The target is Immunity protein 22 from Planctomycetia: MREEGWVSLWLGTAPDADALNEYIGLSYDDNGELIASSFMLDFSLLYWDEDFREADHLETACQSVAEVLSGFSYDSRLIEQYQQQLGRTLPAEVNAVVLLYNYRHQPTAVPQTSGDVRLEFVGTAELY

The starting binder is a 122-residue nanobody: ELQLVESGGGLVQAGGSLTVSCAASGFRSSGYLMGWSRQAPGKERELVAGIYSSGKTYYADTVKGRFTISRDNAKNTLYLQMNSLKPEDTAMYYCARLYLGLSGGFPVEGYWGQGTQVTVSG

Modelled complex:
């Protein structure tokens, strides 16, 4: 759900960057209507502004919250907020990061994993 | 580890064309807002073009219609095609990873390379 000044974070694993991009990418049919991505379906995302998505696939899997979030927009604030929520060290190594800016996700069900990309919603944060 | 390496700059006559490119490493540029900035001697640094992870593009008014930004995600490489070049386009051109402008602000540079010189004579 769009909400200015908020961010939503997903972390997990993907076999490579192309797999992550295919999982999260939006496409449109011949009528210009949105074809929901697996990411959108798995987390019941209705709409976001694709201009406000950042994502990366890390070549080396990482467990440090600060290292995972470093370099993304508003990273100092992201690190501060998510370290308060998650601690400094994640429970498992991750190599996939997806951020939706100006979006406050409200989870409605336990996410379903399918295929080789496995993401978990880890929380929202207020950036400003 | 994180690197942005620009290339393709040079001397070109007014009215000519030139393509500069930027090889990214240490991250996947497809997931970020990327762009080109330039700085002419004695001038402030100017963002001239941007490309969002969605593929949406942005251009400064001074280059709109003449410059085209593009990205090859398989090669992790960013391009700027510059047509109808003018002497005032002479500058050092920098590839940049940009921070989003979330409350209607303009994107700002988060990281940039060493630059490639473009000189337009005539």
């Amino acid at each position: 759900m769009r909400e200015e000044g908020w961010v939503s974070l997903w972390l997990g694993t993907a076999p490579d960057a192309d797999a992550l991009n295919e999982y999260i990418g939006l496409s449109y049919d011949d009528n210009g209507e949105l074809i929901a991505s697996s990411f959108m379906l798995d987390f019941s995302l209705l709409y976001w502004d694709e201009d406000f998505r950042e994502a990366d696939h890390l070549e080396t899997a990482c467990q440090s919250v600060a290292e995972v979030l470093s370099g993304f927009s508003y990273d100092s604030r992201l690190i501060e907020q998510y370290q308060q929520q998650l601690g400094r060290t994640l429970p498992a190594e991750v190599n996939a990061v997806v951020l939706l800016y100006n979006y406050r996700h409200q989870p409605t069900a336990v996410p379903q994993t399918s295929g080789d990309v496995r993401l978990e919603f880890v929380g929202t944060a207020e950036l400003y | 580890e994180l690197q942005l390496v620009e290339s393709g700059g040079g001397l070109v006559q007014a009215g000519g064309s030139l393509t500069v490119s930027c090889a990214a490493s240490g991250f996947r540029s497809s997931g970020y807002l990327m762009g080109w900035s330039r700085q002419a001697p004695g001038k402030e640094r100017e963002l001239v073009a941007g490309i969002y992870s969605s593929g949406k593009t942005y251009y400064a008014d001074t280059v709109k219609g003449r410059f085209t930004i593009s990205r090859d995600n398989a090669k992790n490489t960013l391009y700027l095609q510059m047509n109808s070049l003018k002497p005032e386009d002479t500058a050092m051109y920098y590839c940049a990873r940009l921070y989003l402008g979330l409350s209607g602000g303009f994107p700002v540079e988060g990281y940039w390379g060493q630059g490639t010189q473009v000189t337009v004579s005539g």

The site spans an acidic target loop carrying Glu50, Asp51 and Phe52, the strand that follows it, and an aromatic patch including Phe72, Tyr74, Tyr101 and Tyr128. Numbering is sequential along each chain and follows no antibody scheme.

All structures and outcomes here are computed, not measured, and real binding may differ. Each round tests one edit against the baseline, the best design so far.

Problem: Is L102W, in CDR3, bad news for binding?

Solution: Yes, predicted binding suffers. Leu102 nestles against the target's Phe52, Tyr74, Tyr101 and Tyr128, and its backbone hydrogen-bonds to target Asn102. With tryptophan, the binder cannot be placed reliably. The double ring is probably too bulky for this aromatic nook.

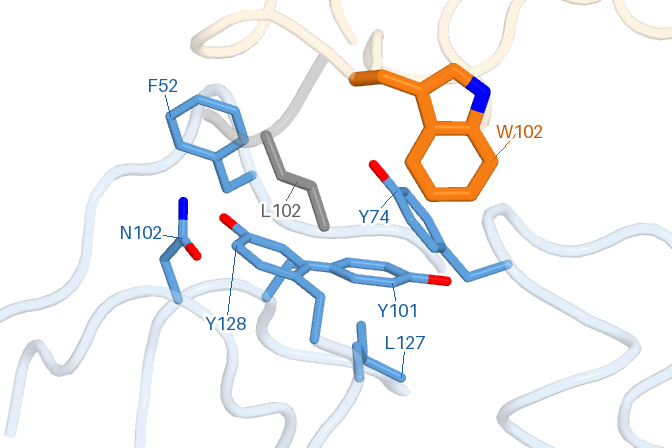
L102W overlaid on the baseline pose near target Phe52, Tyr74 and Tyr128, with the old side chain gray, the new one orange and target residues blue. In every panel, a dashed line is a polar contact in that particular model; the text follows the consensus of the predictions, so the two can differ.

Problem: Does L100N, also in CDR3, make the binder stick better?

Solution: No, it makes modelled binding worse. Leu100 lies against target Phe52, Glu54, Ser73 and Tyr101, with a backbone hydrogen bond to Ser73. The variant has no dependable docking arrangement. Asparagine is similar in size but polar, suggesting that this spot needs a greasy side chain.

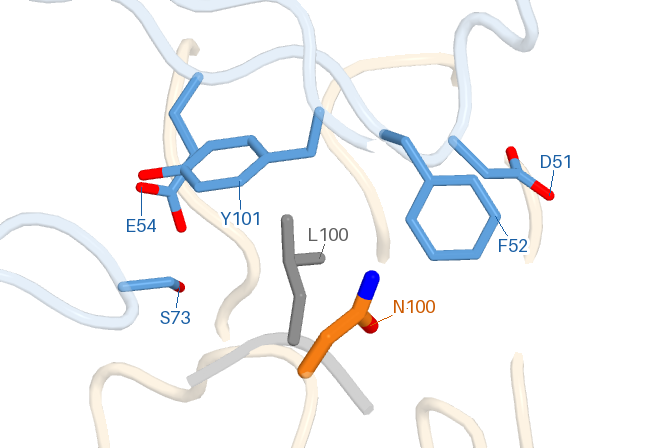
L100N overlaid on the baseline pose, beside target Phe52 and Tyr101.

Problem: Does S30K, in CDR1, raise, lower or preserve binding?

Solution: It lowers it in the prediction. Ser30 hydrogen-bonds to Asn21 on a target helix. Lysine leaves the binder's placement uncertain, perhaps because it is too long to make that close bond.

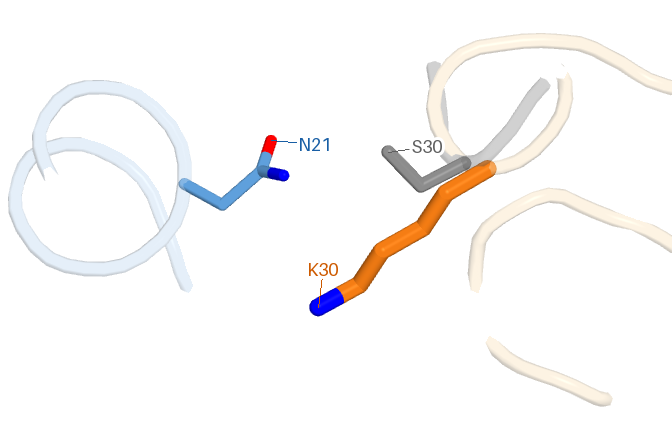
S30K beside target Asn21.

Problem: Does L98Q, in CDR3, spell trouble?

Solution: Yes, computed binding drops. Leu98 only grazes target Glu54 and Ser73, yet glutamine yields no trustworthy complex. Such light contacts don't explain the loss, though leucine may help support the loop.

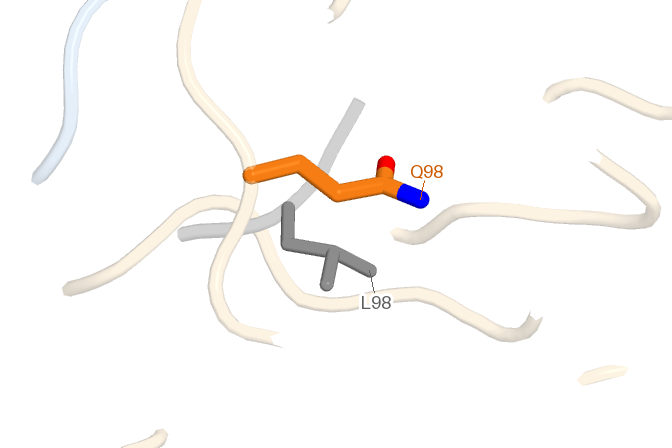
L98Q, with no target residue close enough to draw.

Problem: Does Y52R, in CDR2, tighten the binder's grip?

Solution: No, the predicted grip weakens. Tyr52 rests against target Asp51. Arginine might seem a natural partner for that acid, but the variant docks unconvincingly. The ring's packing may matter more here than an opposite charge.

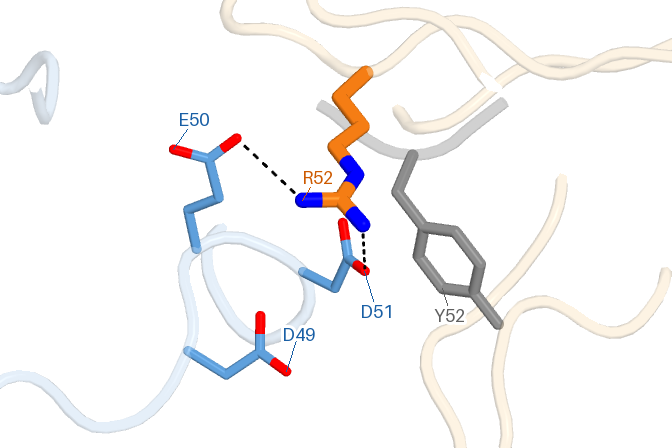
Y52R near target Asp49, Glu50 and Asp51.

Problem: Does binding rise, fall or hold with S53D in CDR2?

Solution: It is predicted to fall. Ser53 hydrogen-bonds to the backbone of target Arg53, and no reliable arrangement emerges with aspartate. It is larger, lacks serine's hydroxyl and brings negative charge near target Glu50 and Glu54, any of which could hurt.

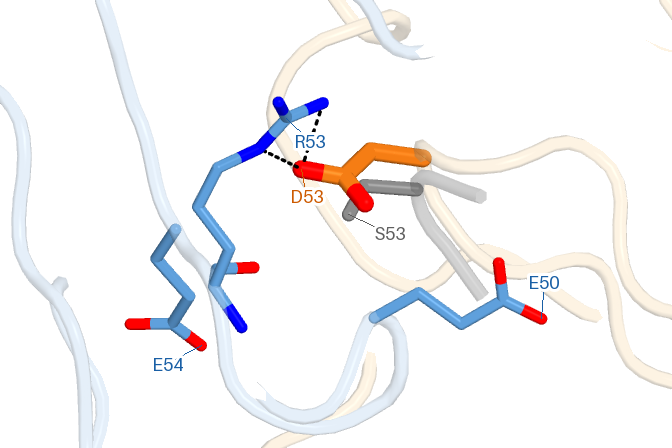
S53D near target Glu50, Arg53 and Glu54.

Problem: Is L100K bad news for the interface?

Solution: Yes, modelled binding suffers. Leucine's fit against target Phe52 and Tyr101 gives way to an uncertain complex. Target Glu54 offers an opposite charge, but that apparently does not repay the cost of burying lysine.

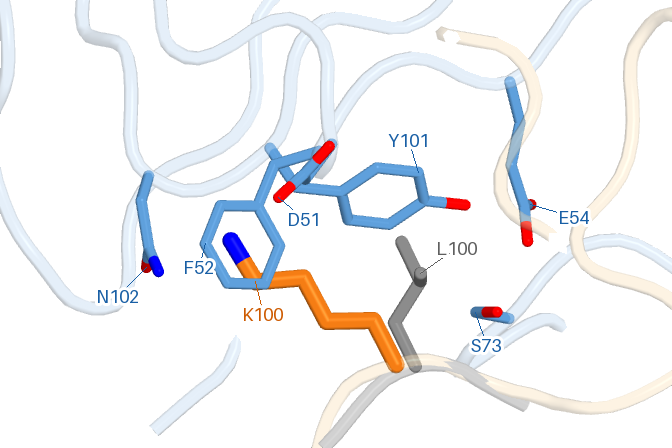
L100K overlaid on the baseline pose, near target Phe52, Glu54 and Tyr101.

Problem: Does S103G, in CDR3, help the binder stick?

Solution: Yes, it improves predicted binding and joins the baseline. Ser103 merely brushes target Glu4 and Tyr128, whereas Gly103 makes a backbone hydrogen bond to Tyr128. Glycine allows backbone angles that other residues resist, which may let the loop turn toward this partner.

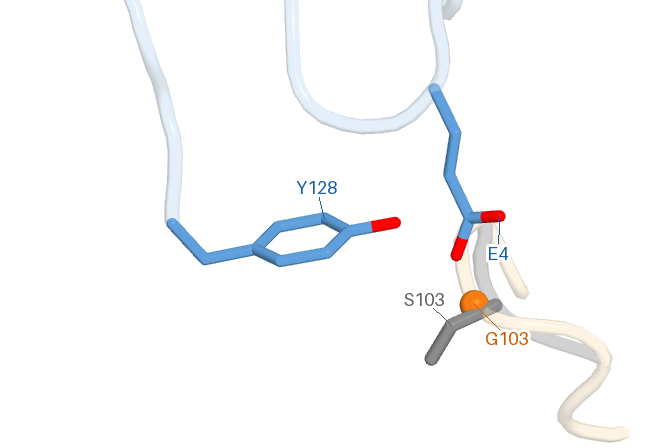
S103G beside target Glu4 and Tyr128.

Problem: Does L100P strengthen, weaken or preserve binding?

Solution: It weakens computed binding. Proline still touches target Phe52 and Tyr101, but loses Glu54 and Ser73, and the backbone hydrogen bond moves to target Tyr74.

Elsewhere, the binder's Tyr32, Tyr99 and Gly101 gain contacts with target Glu54, Tyr74 and Asn102, respectively. CDR1, however, loses the hydrogen bonds from Arg28 and Tyr32 to target Asp56, and from Ser30 to target Asn21. Proline's rigid ring seems to shift how the whole binder sits.

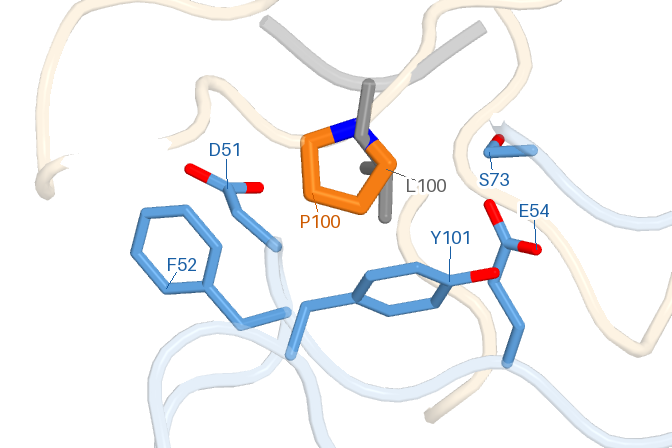
L100P among target Phe52, Glu54, Ser73 and Tyr101.

Problem: Is K56R, in CDR2, bad news for binding?

Solution: No, good news: predicted binding rises sharply, and the edit is carried forward. Like lysine, arginine presses against target Asp51 and forms a salt bridge with it. Meanwhile, binder Arg97 loses its hydrogen bond to the backbone of target Gly71. These contacts don't explain so large a gain, although arginine's flat, forked tip may pair better with the carboxylate.

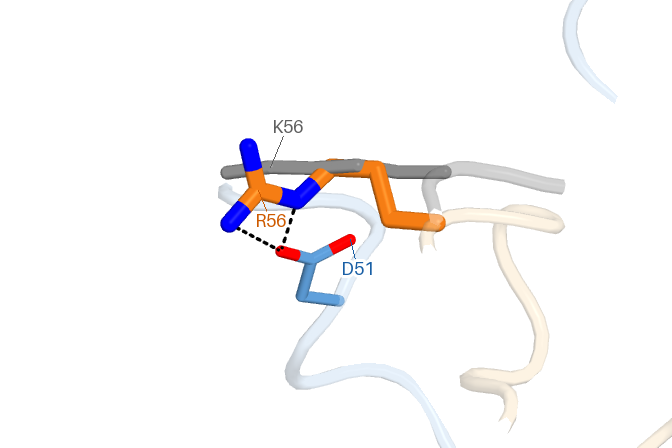
K56R beside target Asp51.

Problem: Does R97Y, in CDR3, give a firmer hold?

Solution: No, it makes modelled binding far worse. Arg97 now only skims target Gly71, yet tyrosine leaves the docking unresolved. That faint contact cannot account for the drop. Arginine may support the loop or complement the site's negative charge.

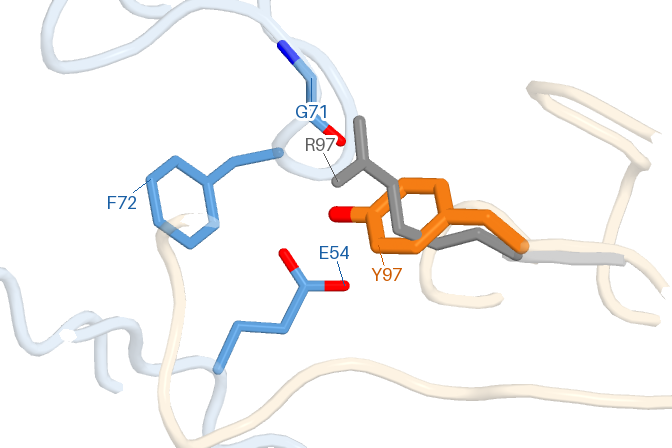
R97Y overlaid on the baseline pose, near target Glu54, Gly71 and Phe72.

Problem: Does S53Q raise, lower or preserve binding?

Solution: It greatly lowers predicted binding. Glutamine leans on target Arg53 but loses serine's hydrogen bond to that residue's backbone. Together with the aspartate round, this suggests the position needs a small hydrogen-bonding side chain.

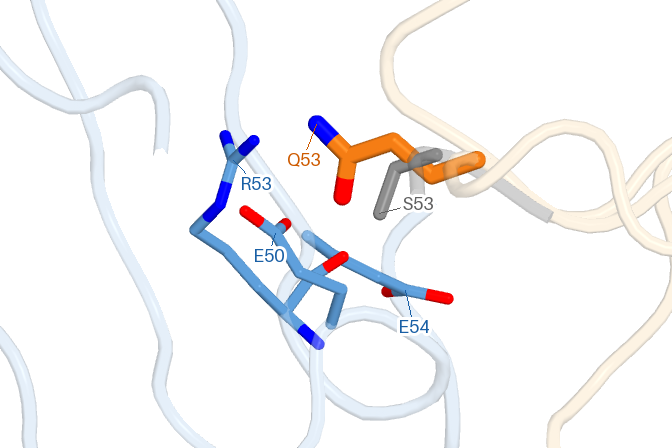
S53Q near target Glu50, Arg53 and Glu54.

Problem: Does Y52I spell trouble?

Solution: Yes, computed binding suffers badly. Without the tyrosine against target Asp51, the binder again finds no convincing placement. Neither a positive charge nor a branched hydrocarbon replaces it, which points to a need for tyrosine's flat shape.

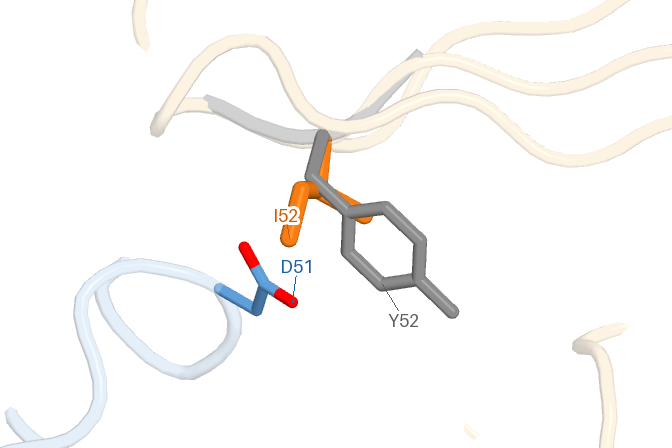
Y52I overlaid on the baseline pose, beside target Asp51.

Problem: Does Y32L, in CDR1, make the binder stick better?

Solution: No, binding is expected to be much worse. Tyr32 contacts target Asp56 and Phe72 and hydrogen-bonds to Asp56. Leucine keeps Phe72 and picks up target Glu54, but gives up Asp56.

Binder Phe27 gains contact with target Asp56, Ser70 and Phe72, while binder Tyr99 loses Phe72. The new packing apparently cannot make up for the lost bond and ring contacts.

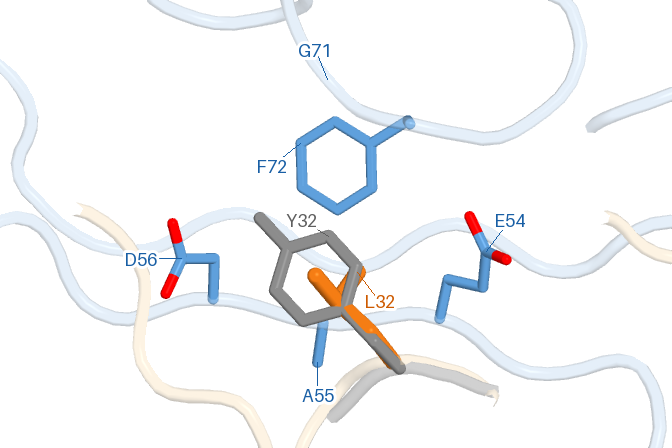
Y32L near target Glu54, Asp56 and Phe72.

Problem: Does binding rise, fall or hold with L100H?

Solution: It falls steeply in the prediction. Histidine replaces the leucine seated against target Phe52 and Tyr101, and no reliable complex results. Alongside asparagine, lysine and proline, this polar ring suggests that both leucine's shape and its nonpolar character matter.

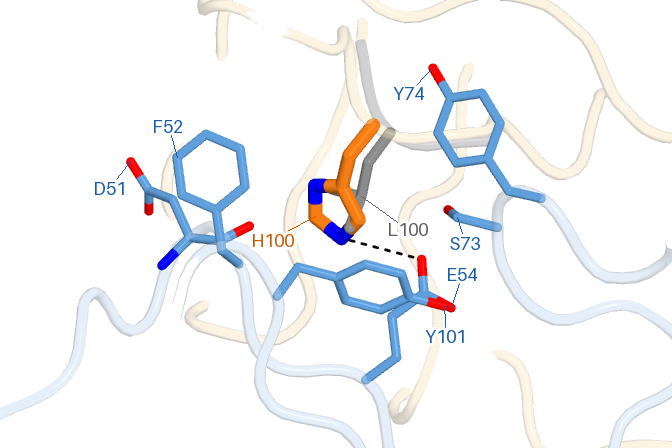
L100H among target Phe52, Ser73, Tyr74 and Tyr101.

The best design overall carries S103G/K56R. It ranks far above the start in predicted binding, and its interface is modelled with moderate confidence.

Its sequence is: ELQLVESGGGLVQAGGSLTVSCAASGFRSSGYLMGWSRQAPGKERELVAGIYSSGRTYYADTVKGRFTISRDNAKNTLYLQMNSLKPEDTAMYYCARLYLGLGGGFPVEGYWGQGTQVTVSG

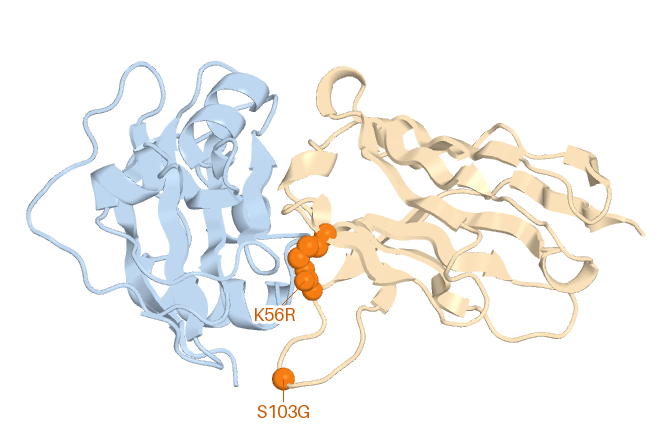
The final complex, with the target pale blue, the binder pale orange and the S103G/K56R positions as orange spheres.

So what does this target want from a binder? In CDR3, the predictions favor leucines at 100 and 102 against the target's aromatic patch, with flexible Gly103 offering its backbone to target Tyr128. They also favor keeping Arg97 and Leu98, despite their slight contact.

In CDR2, they favor aromatic Tyr52 and positively charged Arg56 around target Asp51, with little Ser53 bonding to the target's backbone. In CDR1, they favor the hydroxyl-bearing Ser30 and Tyr32, which reach target Asn21 and Asp56.

They argue against polar residues or proline at binder position 100, tryptophan's bulk at 102, longer side chains at 30 and 53, and replacing either Tyr32 or Tyr52. Acidic as the site is, adding positive charge at 30, 52 or 100 lowers predicted binding, so fit appears to come before charge.